Interviewer: How does a nanobody grip a surface where greasy side chains sit among charges and exposed backbone groups? That is the problem posed by the N-terminal region of a bacterial MaoC-like dehydratase domain-containing protein.

The target sequence is: MTSNNSESINYETLSSGDIVSKRSYVIDEKIVNDYLLSTQDTNSKKLTSSIPSMIIAALGLRGVVNDLKIPGGTLHVGQEISFTSSVSIGETLQCEAHLISNTVRKDWRFISVGIKVRNKNNTLIMEGKSSIMLPA

The starting nanobody is: QLQLVESGGGLVQAGGSMRLSCAASGTISKYVLGWHRQAPGKQRELVARIEGGTTYYDDSVKGRFTISRDNTKNTVYLQMNSLKVEDTAVYYCAAAYFDKNGTDGYKPYWGQGTQVTVSS

Here is the predicted structure of the unmutated complex.
């Protein structure tokens, strides 16, 4: 396929600083409940009384996986998260991710992304870094 | 299928200026637009990016290069001032679309590149 084929993603063309994901989510009760049922992450109780902060980070990373069409067998190998504001159920969050690094080592590709989450007023809610490892 | 064609590259002496243009086959207003470059033996790197009114520049070109766009002409520009020998590279125009509903995901489009050579 040529370089103009939008249906194929050539990971080698991703450069540090590229925007690689942009998604919006409405944080509803179903999203929160599904996360709480699927996880035993007690660290989520350190969030405000509204929602667990790790849901926000998970949605940001989900956007990256979906936008970059990351294949099965992907491993999440690192995460750094910083929150600056709380989020309530019903809010719309705008998630954007940029590439930090994209390296191949032996038979594995290591991708790190910076994730920023903002509300509709462009207020920063969360800033984080996620690292994933997939077959090269 | 968006097609991108770069022009304006060539030979320029260090300290000089050059303006690259990238003509798109369709509407560019919904894309994240950028310029990348690849020097011989090096990896392709992001030089500049524009989304709406927000711009980003690599530290190596900040203050010297300016990305801009004209949505009515479907054209993206890179004004390069105070050029250095280390700016020598093939410059590529890029456009990235992010499907609002998430069905198609990340859709990058690339031009074929234009050579910029900066001589001392």
């Amino acid at each position: 396929m040529t370089s103009n084929n939008s249906e194929s993603i050539n990971y080698e063309t991703l450069s540090s600083g590229d925007i690689v994901s942009k998604r919006s989510y409405v944080i509803d009760e179903k999203i929160v409940n599904d996360y709480l049922l699927s996880t035993q992450d007690t660290n989520s109780k350190k969030l405000t009384s509204s929602i667990p902060s790790m849901i926000i980070a998970a949605l940001g990373l989900r956007g990256v996986v979906n936008d970059l069409k990351i294949p099965g067998g992907t491993l999440h190998v690192g995460q750094e998260i910083s929150f600056t504001s709380s989020v309530s159920i019903g809010e719309t969050l705008q998630c954007e991710a940029h590439l930090i690094s994209n390296t191949v080592r032996k038979d594995w590709r290591f991708i790190s992304v910076g994730i920023k989450v903002r509300n509709k007023n462009n207020t920063l809610i969360m800033e984080g870094k996620s690292s994933i490892m997939l077959p090269a | 299928q968006l097609q991108l064609v770069e022009s304006g590259g060539g030979l320029v002496q260090a300290g000089g200026s050059m303006r690259l243009s990238c003509a798109a086959s369709g509407t560019i207003s919904k894309y994240v637009l950028g310029w990348h470059r690849q020097a011989p033996g090096k990896q392709r790197e992001l030089v500049a990016r524009i989304e709406g009114g927000t711009t980003y520049y690599d530290d190596s070109v900040k203050g010297r290069f300016t990305i801009s766009r004209d949505n009515t002409k479907n054209t993206v520009y890179l004004q390069m001032n105070s050029l250095k020998v280390e700016d020598t590279a093939v410059y590529y125009c890029a456009a990235a679309y992010f499907d609002k509903n998430g069905t198609d995901g990340y859709k990058p489009y690339w031009g074929q590149g234009t050579q910029v050579t900066v001589s001392s």

Designer: It has to cover the nonpolar parts while giving buried polar groups a partner. All structures and outcomes here are computed, not measured, and reflect how a structure prediction model rates each interface. Numbering runs sequentially along each chain, without an antibody scheme.

Interviewer: What happens with Asp104→Leu + Tyr106→Arg, in the binder's CDR3 loop?

Designer: Asp104 makes a backbone hydrogen bond to target Lys69. Tyr106 lies against target Ile9, Leu14, Val20, Asp67 and Leu68, and pairs backbones with Asp67. The calculation strongly disfavors this mutant and finds no reliable placement for it. Either mutation, or their combination, could be responsible.

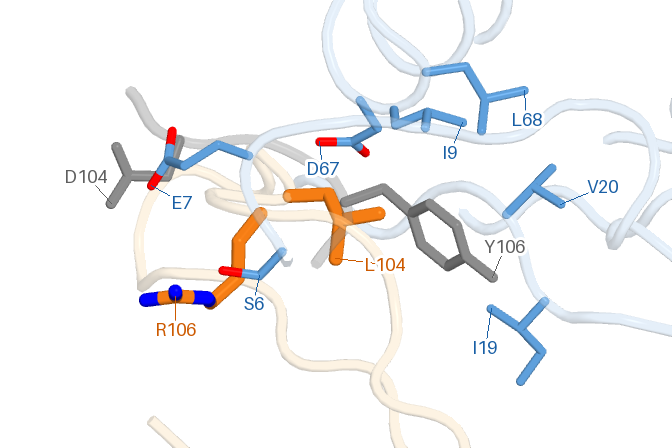
Asp104→Leu + Tyr106→Arg is overlaid on the earlier pose near target Ile9, Val20 and Asp67, with old side chains gray, new ones orange and target residues blue. Throughout, dashed lines are the polar contacts of just the one model drawn; the text goes by what most predictions agree on, which may be fewer bonds.

Interviewer: And Val32→Glu + Gly105→Ser?

Designer: Val32, in CDR1, rests on target Ile19, while Gly105, in CDR3, grazes target Arg23, Asn66 and Asp67. This mutant is far less likely to bind, by the model, and its position is uncertain. A carboxylate beside a greasy isoleucine is plausibly costly, though the serine may contribute.

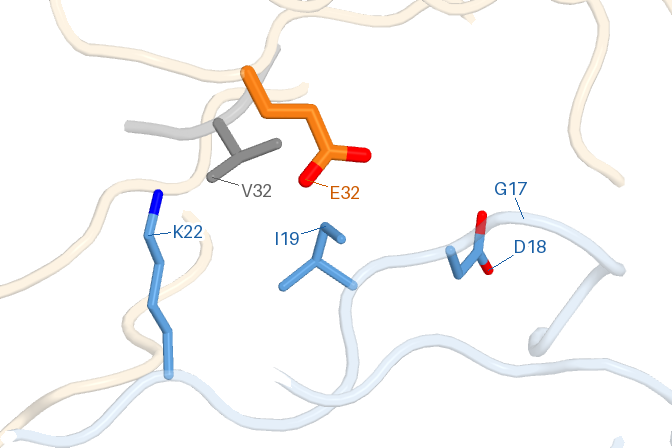
Val32→Glu is shown with target Gly17, Asp18, Ile19 and Lys22.

Interviewer: What about Glu51→Asp, in CDR2?

Designer: Glu51 leans on target Lys22 and forms a salt bridge with it, but also lies near the negative charge of target Glu96. The modelled interaction gets stronger, making this the best design so far. Aspartate keeps the salt bridge and is still near Glu96, so the contacts don't explain the gain. Perhaps a shorter chain loses less freedom on binding.

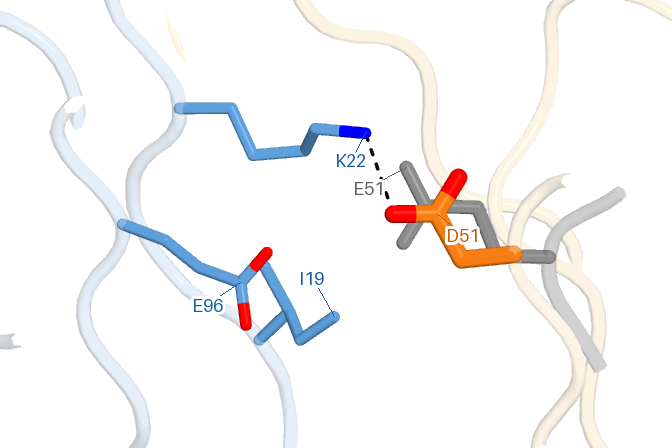
Glu51→Asp appears beside target Ile19, Lys22 and Glu96.

Interviewer: With Asp51 carried forward, what does Phe98→Tyr do?

Designer: Phe98, in CDR3, spreads its ring over target Ile19, Val20, Ser21 and Lys22. Tyrosine is disfavored by the calculation. It keeps that packing and adds a hydrogen bond to the Ile19 backbone, which may not repay the cost of stripping water from the hydroxyl.

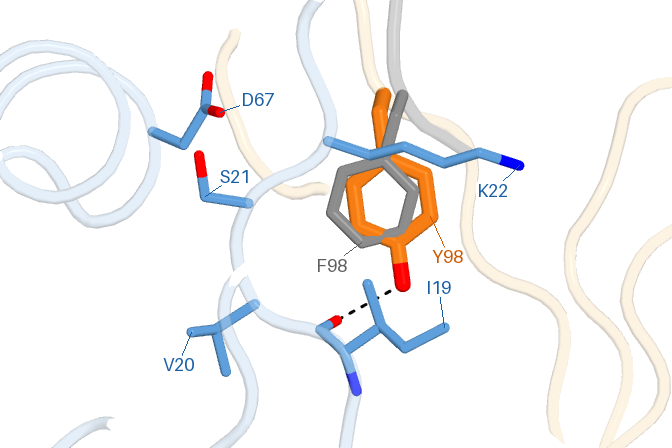
Phe98→Tyr is drawn against target Ile19 through Lys22 and Asp67.

Interviewer: How does Arg49→Leu + Phe98→Ser fare?

Designer: Arg49, in CDR2, hydrogen-bonds to the backbone of target Gly17 and presses against target Ile19, part of the stretch Phe98 covers. The modelled interaction gets much weaker, with no dependable arrangement of the partners. Leucine's side chain cannot make that bond and serine offers little packing surface, so both losses may matter.

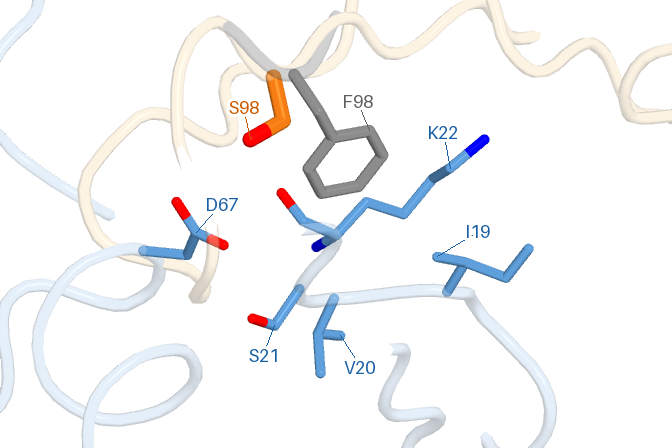
Phe98→Ser is superimposed on the earlier pose by target Ile19 through Lys22.

Interviewer: And Phe98→Asn + Asn101→Arg?

Designer: This replaces the same ring along with CDR3's Asn101, which only brushes target Ser24. By the model, binding becomes far less likely, and no convincing complex emerges. A small polar amide probably substitutes poorly for the ring, although the arginine's effect cannot be separated.

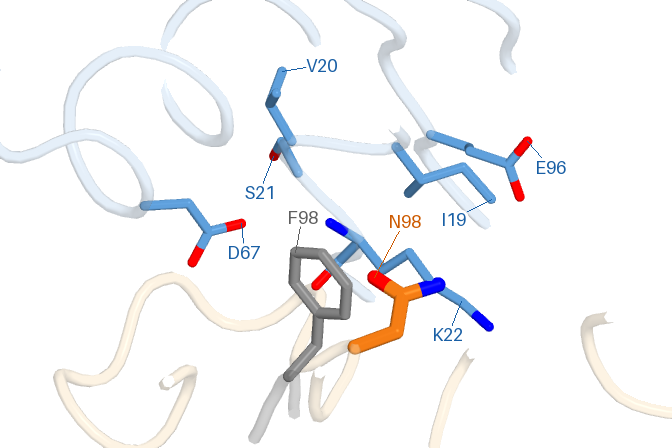
Phe98→Asn is laid onto the earlier pose near target Ile19, Lys22 and Asp67.

Interviewer: What comes of Val32→Ala + Gly105→Val?

Designer: Val32 contacts target Ile19, and Gly105 skims target Arg23, Asn66, Asp67 and Lys69. The pair is heavily disfavored, and the calculation cannot place it with confidence. Alanine may leave a gap over Ile19, or the branched valine may distort a loop shape that glycine allows.

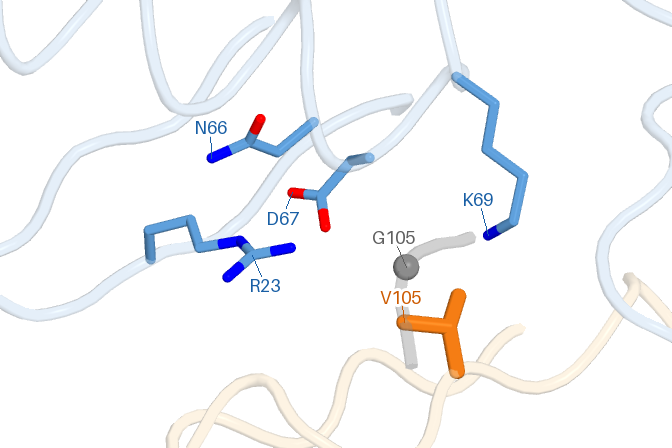
Gly105→Val is overlaid on the earlier pose among target Arg23, Asn66, Asp67 and Lys69.

Interviewer: What about Asp104→Tyr?

Designer: Asp104 meets target Lys69 through a backbone hydrogen bond. The modelled interaction is essentially unchanged, so the aspartate stays. Tyrosine makes the same bond, suggesting that this contact doesn't need an acidic side chain.

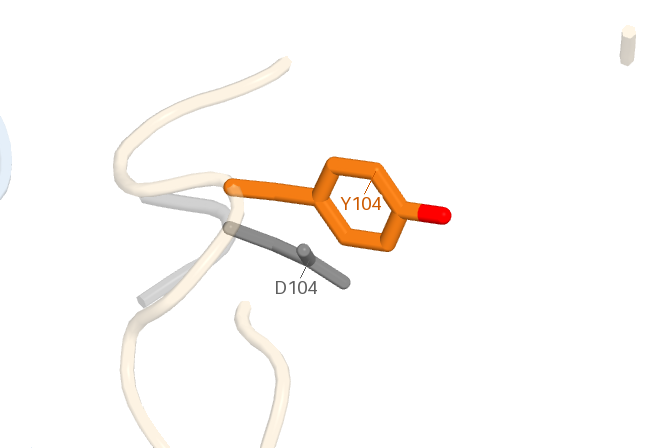
Asp104→Tyr is shown with no target residue close enough to draw.

Interviewer: And Arg49→Lys + Phe98→Trp?

Designer: Both original residues touch target Ile19, with Arg49 also bonding to target Gly17 and Phe98 extending to target Lys22. The model rates this mutant much less likely to bind and gives it no settled position. Charge and aromatic character are both preserved, so exact shape probably matters at one or both sites.

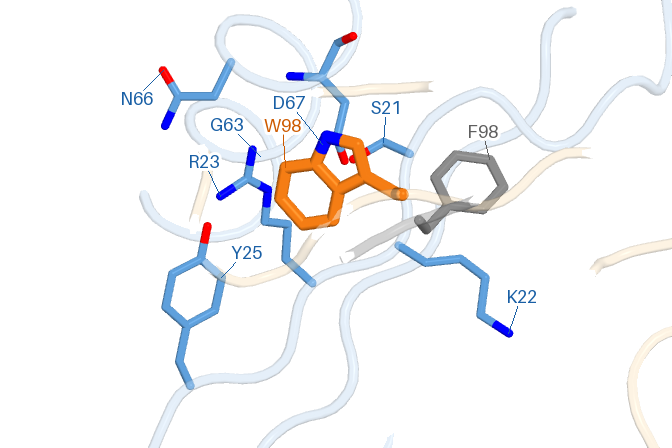
Phe98→Trp is set on the earlier pose near target Ser21, Lys22, Arg23 and Asp67.

Interviewer: What does Arg49→Leu do alone?

Designer: It replaces the side chain spanning target Gly17 and Ile19. The calculation disfavors it sharply, leaving no trustworthy complex. This mutation is therefore damaging even with Phe98 intact. A greasy group apparently cannot stand in for arginine's reach and hydrogen bonding.

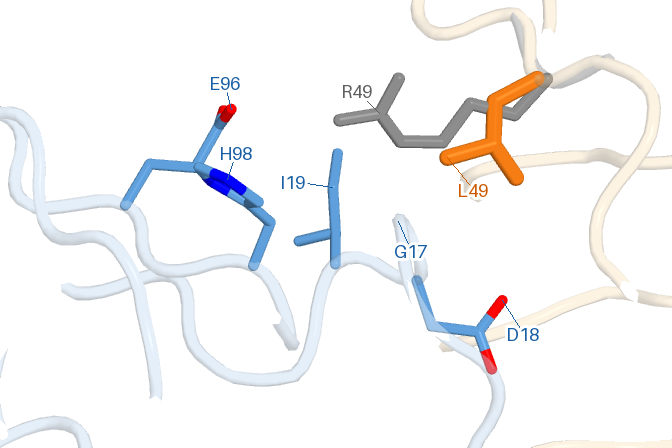
Arg49→Leu is superimposed on the earlier pose beside target Gly17, Ile19 and Glu96.

Interviewer: How about Asp104→Asn?

Designer: This neutralizes the residue with the backbone bond to target Lys69. Predicted binding stays about level, and the mutation isn't kept. Asparagine only grazes Lys69, while binder Trp110 gains contact with target Thr13, so small shifts may offset each other.

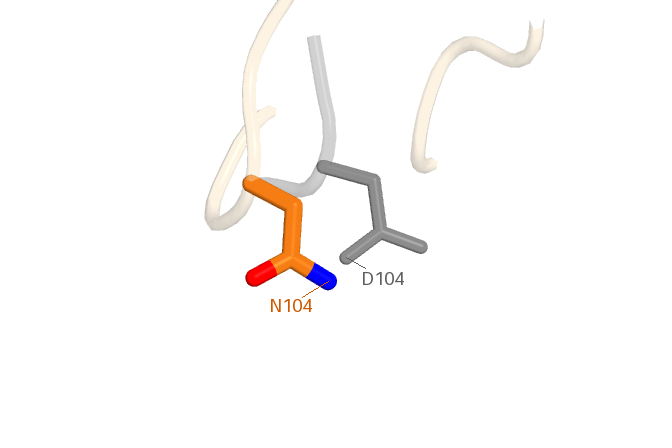
Asp104→Asn appears without any target residue in drawing range.

Interviewer: And Asp51→Ser?

Designer: Asp51 forms the salt bridge to target Lys22, close to target Glu96. The modelled interaction becomes far weaker. Serine still hydrogen-bonds to Lys22 and removes the like-charge pairing, so the attraction to lysine seems to outweigh any repulsion from glutamate.

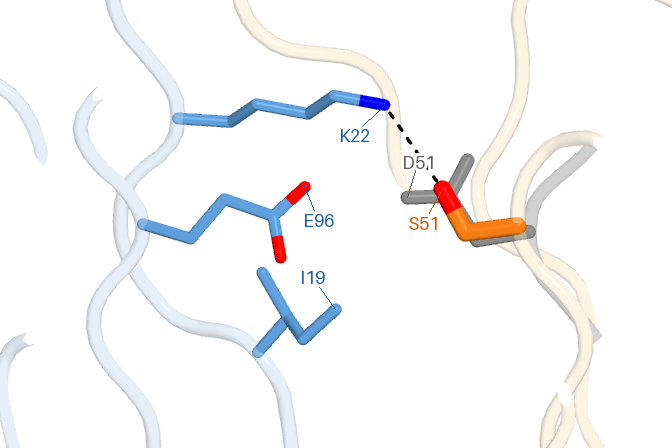
Asp51→Ser is drawn with target Ile19, Lys22 and Glu96.

Interviewer: What happens with Asp104→Pro?

Designer: The original contact is again the backbone bond to target Lys69. This mutant is far less likely to bind, by the model, which cannot position it reliably. Proline lacks an amide hydrogen and restricts the backbone. Since tyrosine and asparagine are tolerated, disturbed loop geometry is a reasonable explanation.

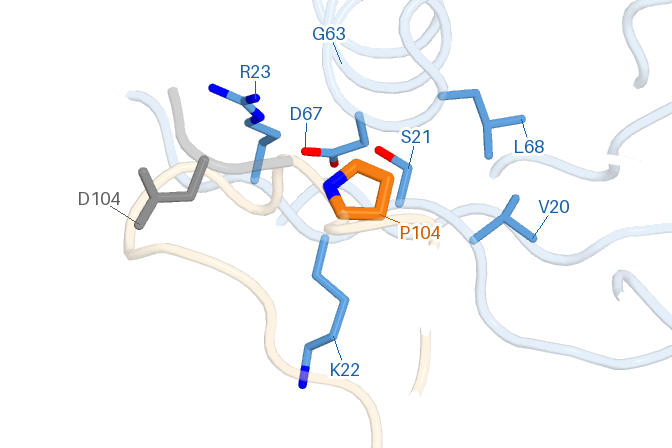
Asp104→Pro is laid onto the earlier pose near target Val20 through Arg23 and Asp67.

Interviewer: And Thr103→Tyr + Tyr106→Trp, both in CDR3?

Designer: Thr103 lightly touches target Arg23. Tyr106 covers target Ile9, Leu14, Asp67 and Leu68, with its backbone bond to Asp67. The calculation disfavors the pair. Tryptophan retains those contacts and adds target Val20, while Tyr103 just brushes target Lys69. The contacts offer no clear reason for the decline.

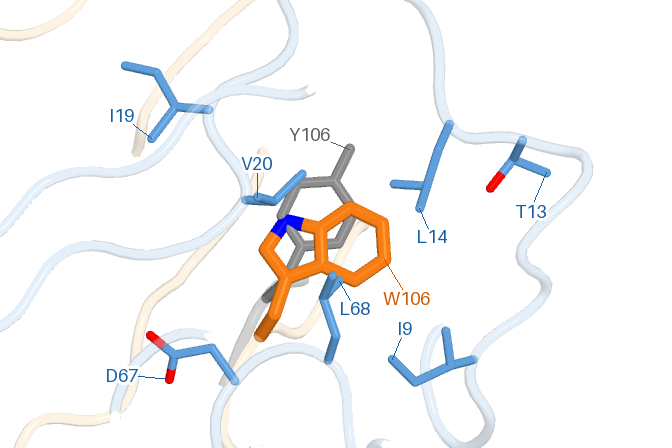
Tyr106→Trp is shown among target Ile9, Leu14, Val20, Asp67 and Leu68.

Interviewer: What about Arg49→Asn?

Designer: Arg49 supplies the bond to target Gly17 and packing against target Ile19. Predicted binding weakens greatly. Asparagine makes only glancing contact with either. It can donate hydrogen bonds, but seems too short to do so here.

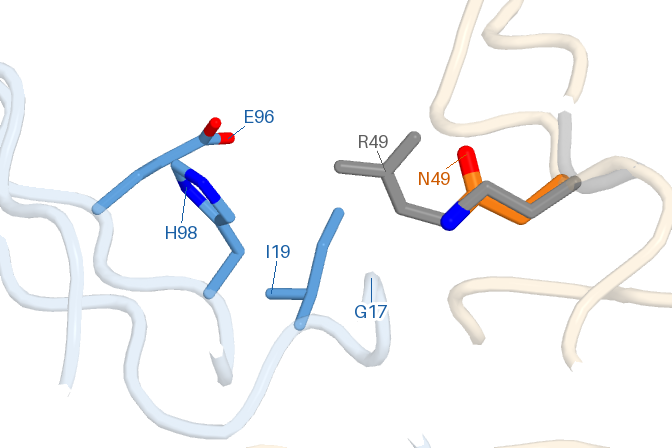
Arg49→Asn appears with target Gly17, Ile19, Glu96 and His98.

Interviewer: How does Phe98→Trp + Gly102→Asp fare?

Designer: Phe98 lies along target Ile19 through Lys22, and CDR3's Gly102 makes a backbone hydrogen bond to target Arg23. The modelled interaction gets weaker. Tryptophan keeps the packing, reaches target Asp67 and bonds to the backbone of target Val20. Asp102 trades the Arg23 bond for a salt bridge with target Arg62, and binder Tyr106 loses contact with target Leu68. Rearranging the loop may cost more than the new contacts return.

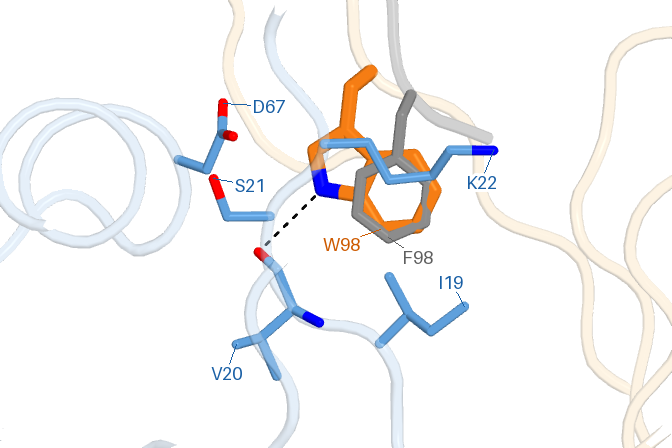
Phe98→Trp is drawn beside target Ile19 through Lys22 and Asp67.

Interviewer: And Val32→Thr + Asn101→Asp?

Designer: Val32 sits against target Ile19, and Asn101 skims target Ser24. The model finds this mutant less likely to bind. Thr32 only grazes target Ile19 and Lys22, Asp101 brushes target Arg23, and binder Gly102 loses its bond to Arg23. Looser packing and a shifted loop could each contribute.

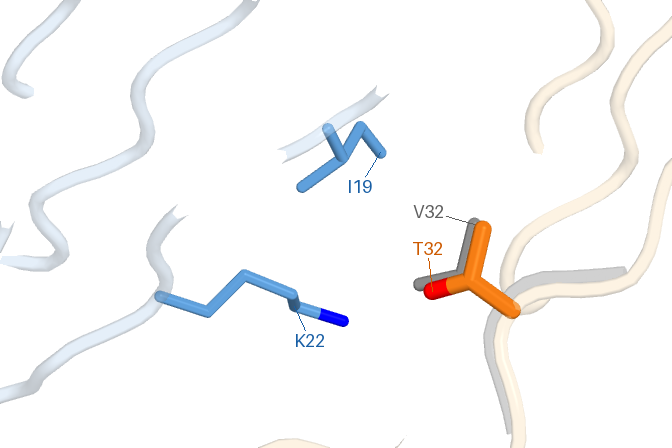
Val32→Thr is shown next to target Ile19 and Lys22.

Interviewer: What comes of Asn101→Gly + Tyr106→Arg?

Designer: Asn101 has its faint contact with target Ser24, while Tyr106 rests on target Ile9, Leu14, Asp67 and Leu68. The calculation favors this mutant, and it becomes the best design so far. Arg106 keeps the backbone pairing with Asp67, lies against target Val20 and Asp67, and hydrogen-bonds to the backbone of target Ile19. Gly101 just touches target Arg23. Glycine's flexibility may help arginine settle, but neither mutation is isolated. The same arginine is strongly disfavored alongside Leu104 in the starting design, so context seems to matter.

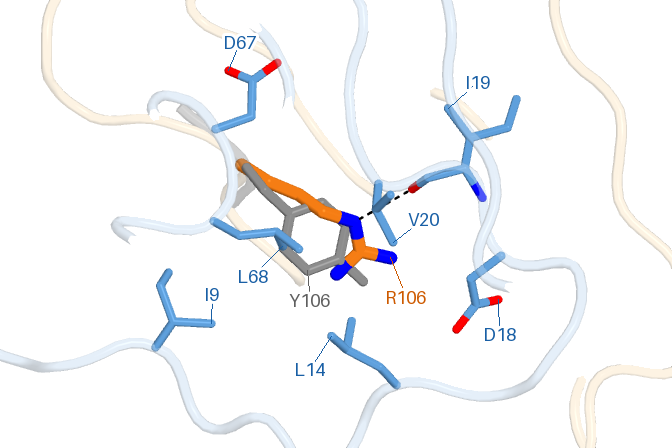
Tyr106→Arg appears among target Ile9, Leu14, Ile19, Val20 and Asp67.

Interviewer: Which design comes out best overall?

Designer: The one carrying Glu51→Asp + Asn101→Gly + Tyr106→Arg. By the model, it is far more likely to bind than the starting nanobody, and its interface is confidently predicted.

Its sequence is: QLQLVESGGGLVQAGGSMRLSCAASGTISKYVLGWHRQAPGKQRELVARIDGGTTYYDDSVKGRFTISRDNTKNTVYLQMNSLKVEDTAVYYCAAAYFDKGGTDGRKPYWGQGTQVTVSS

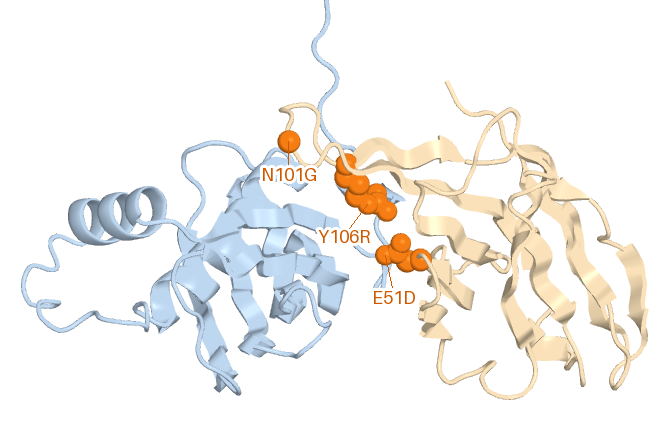
The whole final complex shows the target in pale blue and the binder in pale orange, with side chains that differ from the start as orange spheres.

Interviewer: So what does this target want from a binder?

Designer: The predictions favor a close fit along target Gly17 through Lys22. On the binder, that means arginine at 49 to reach the backbone, an acid at 51, preferably aspartate, to meet the lysine, and phenylalanine at 98 to cover the stretch. Valine at 32 appears to suit target Ile19, though the evidence comes only from paired mutations. Framework residues His36, Arg44 and Leu46 add untested contacts with target Asp18, Ser15 and Gly17, respectively.

In CDR3, the predictions favor Arg106 together with Gly101, in a loop that makes backbone bonds to target Arg23, Asp67 and Lys69. Binder position 104 accepts aspartate, asparagine or tyrosine. They disfavor proline there, shorter side chains at 49, serine in place of the acid at 51 and an added hydroxyl at 98, as well as both mutants that replace Gly105.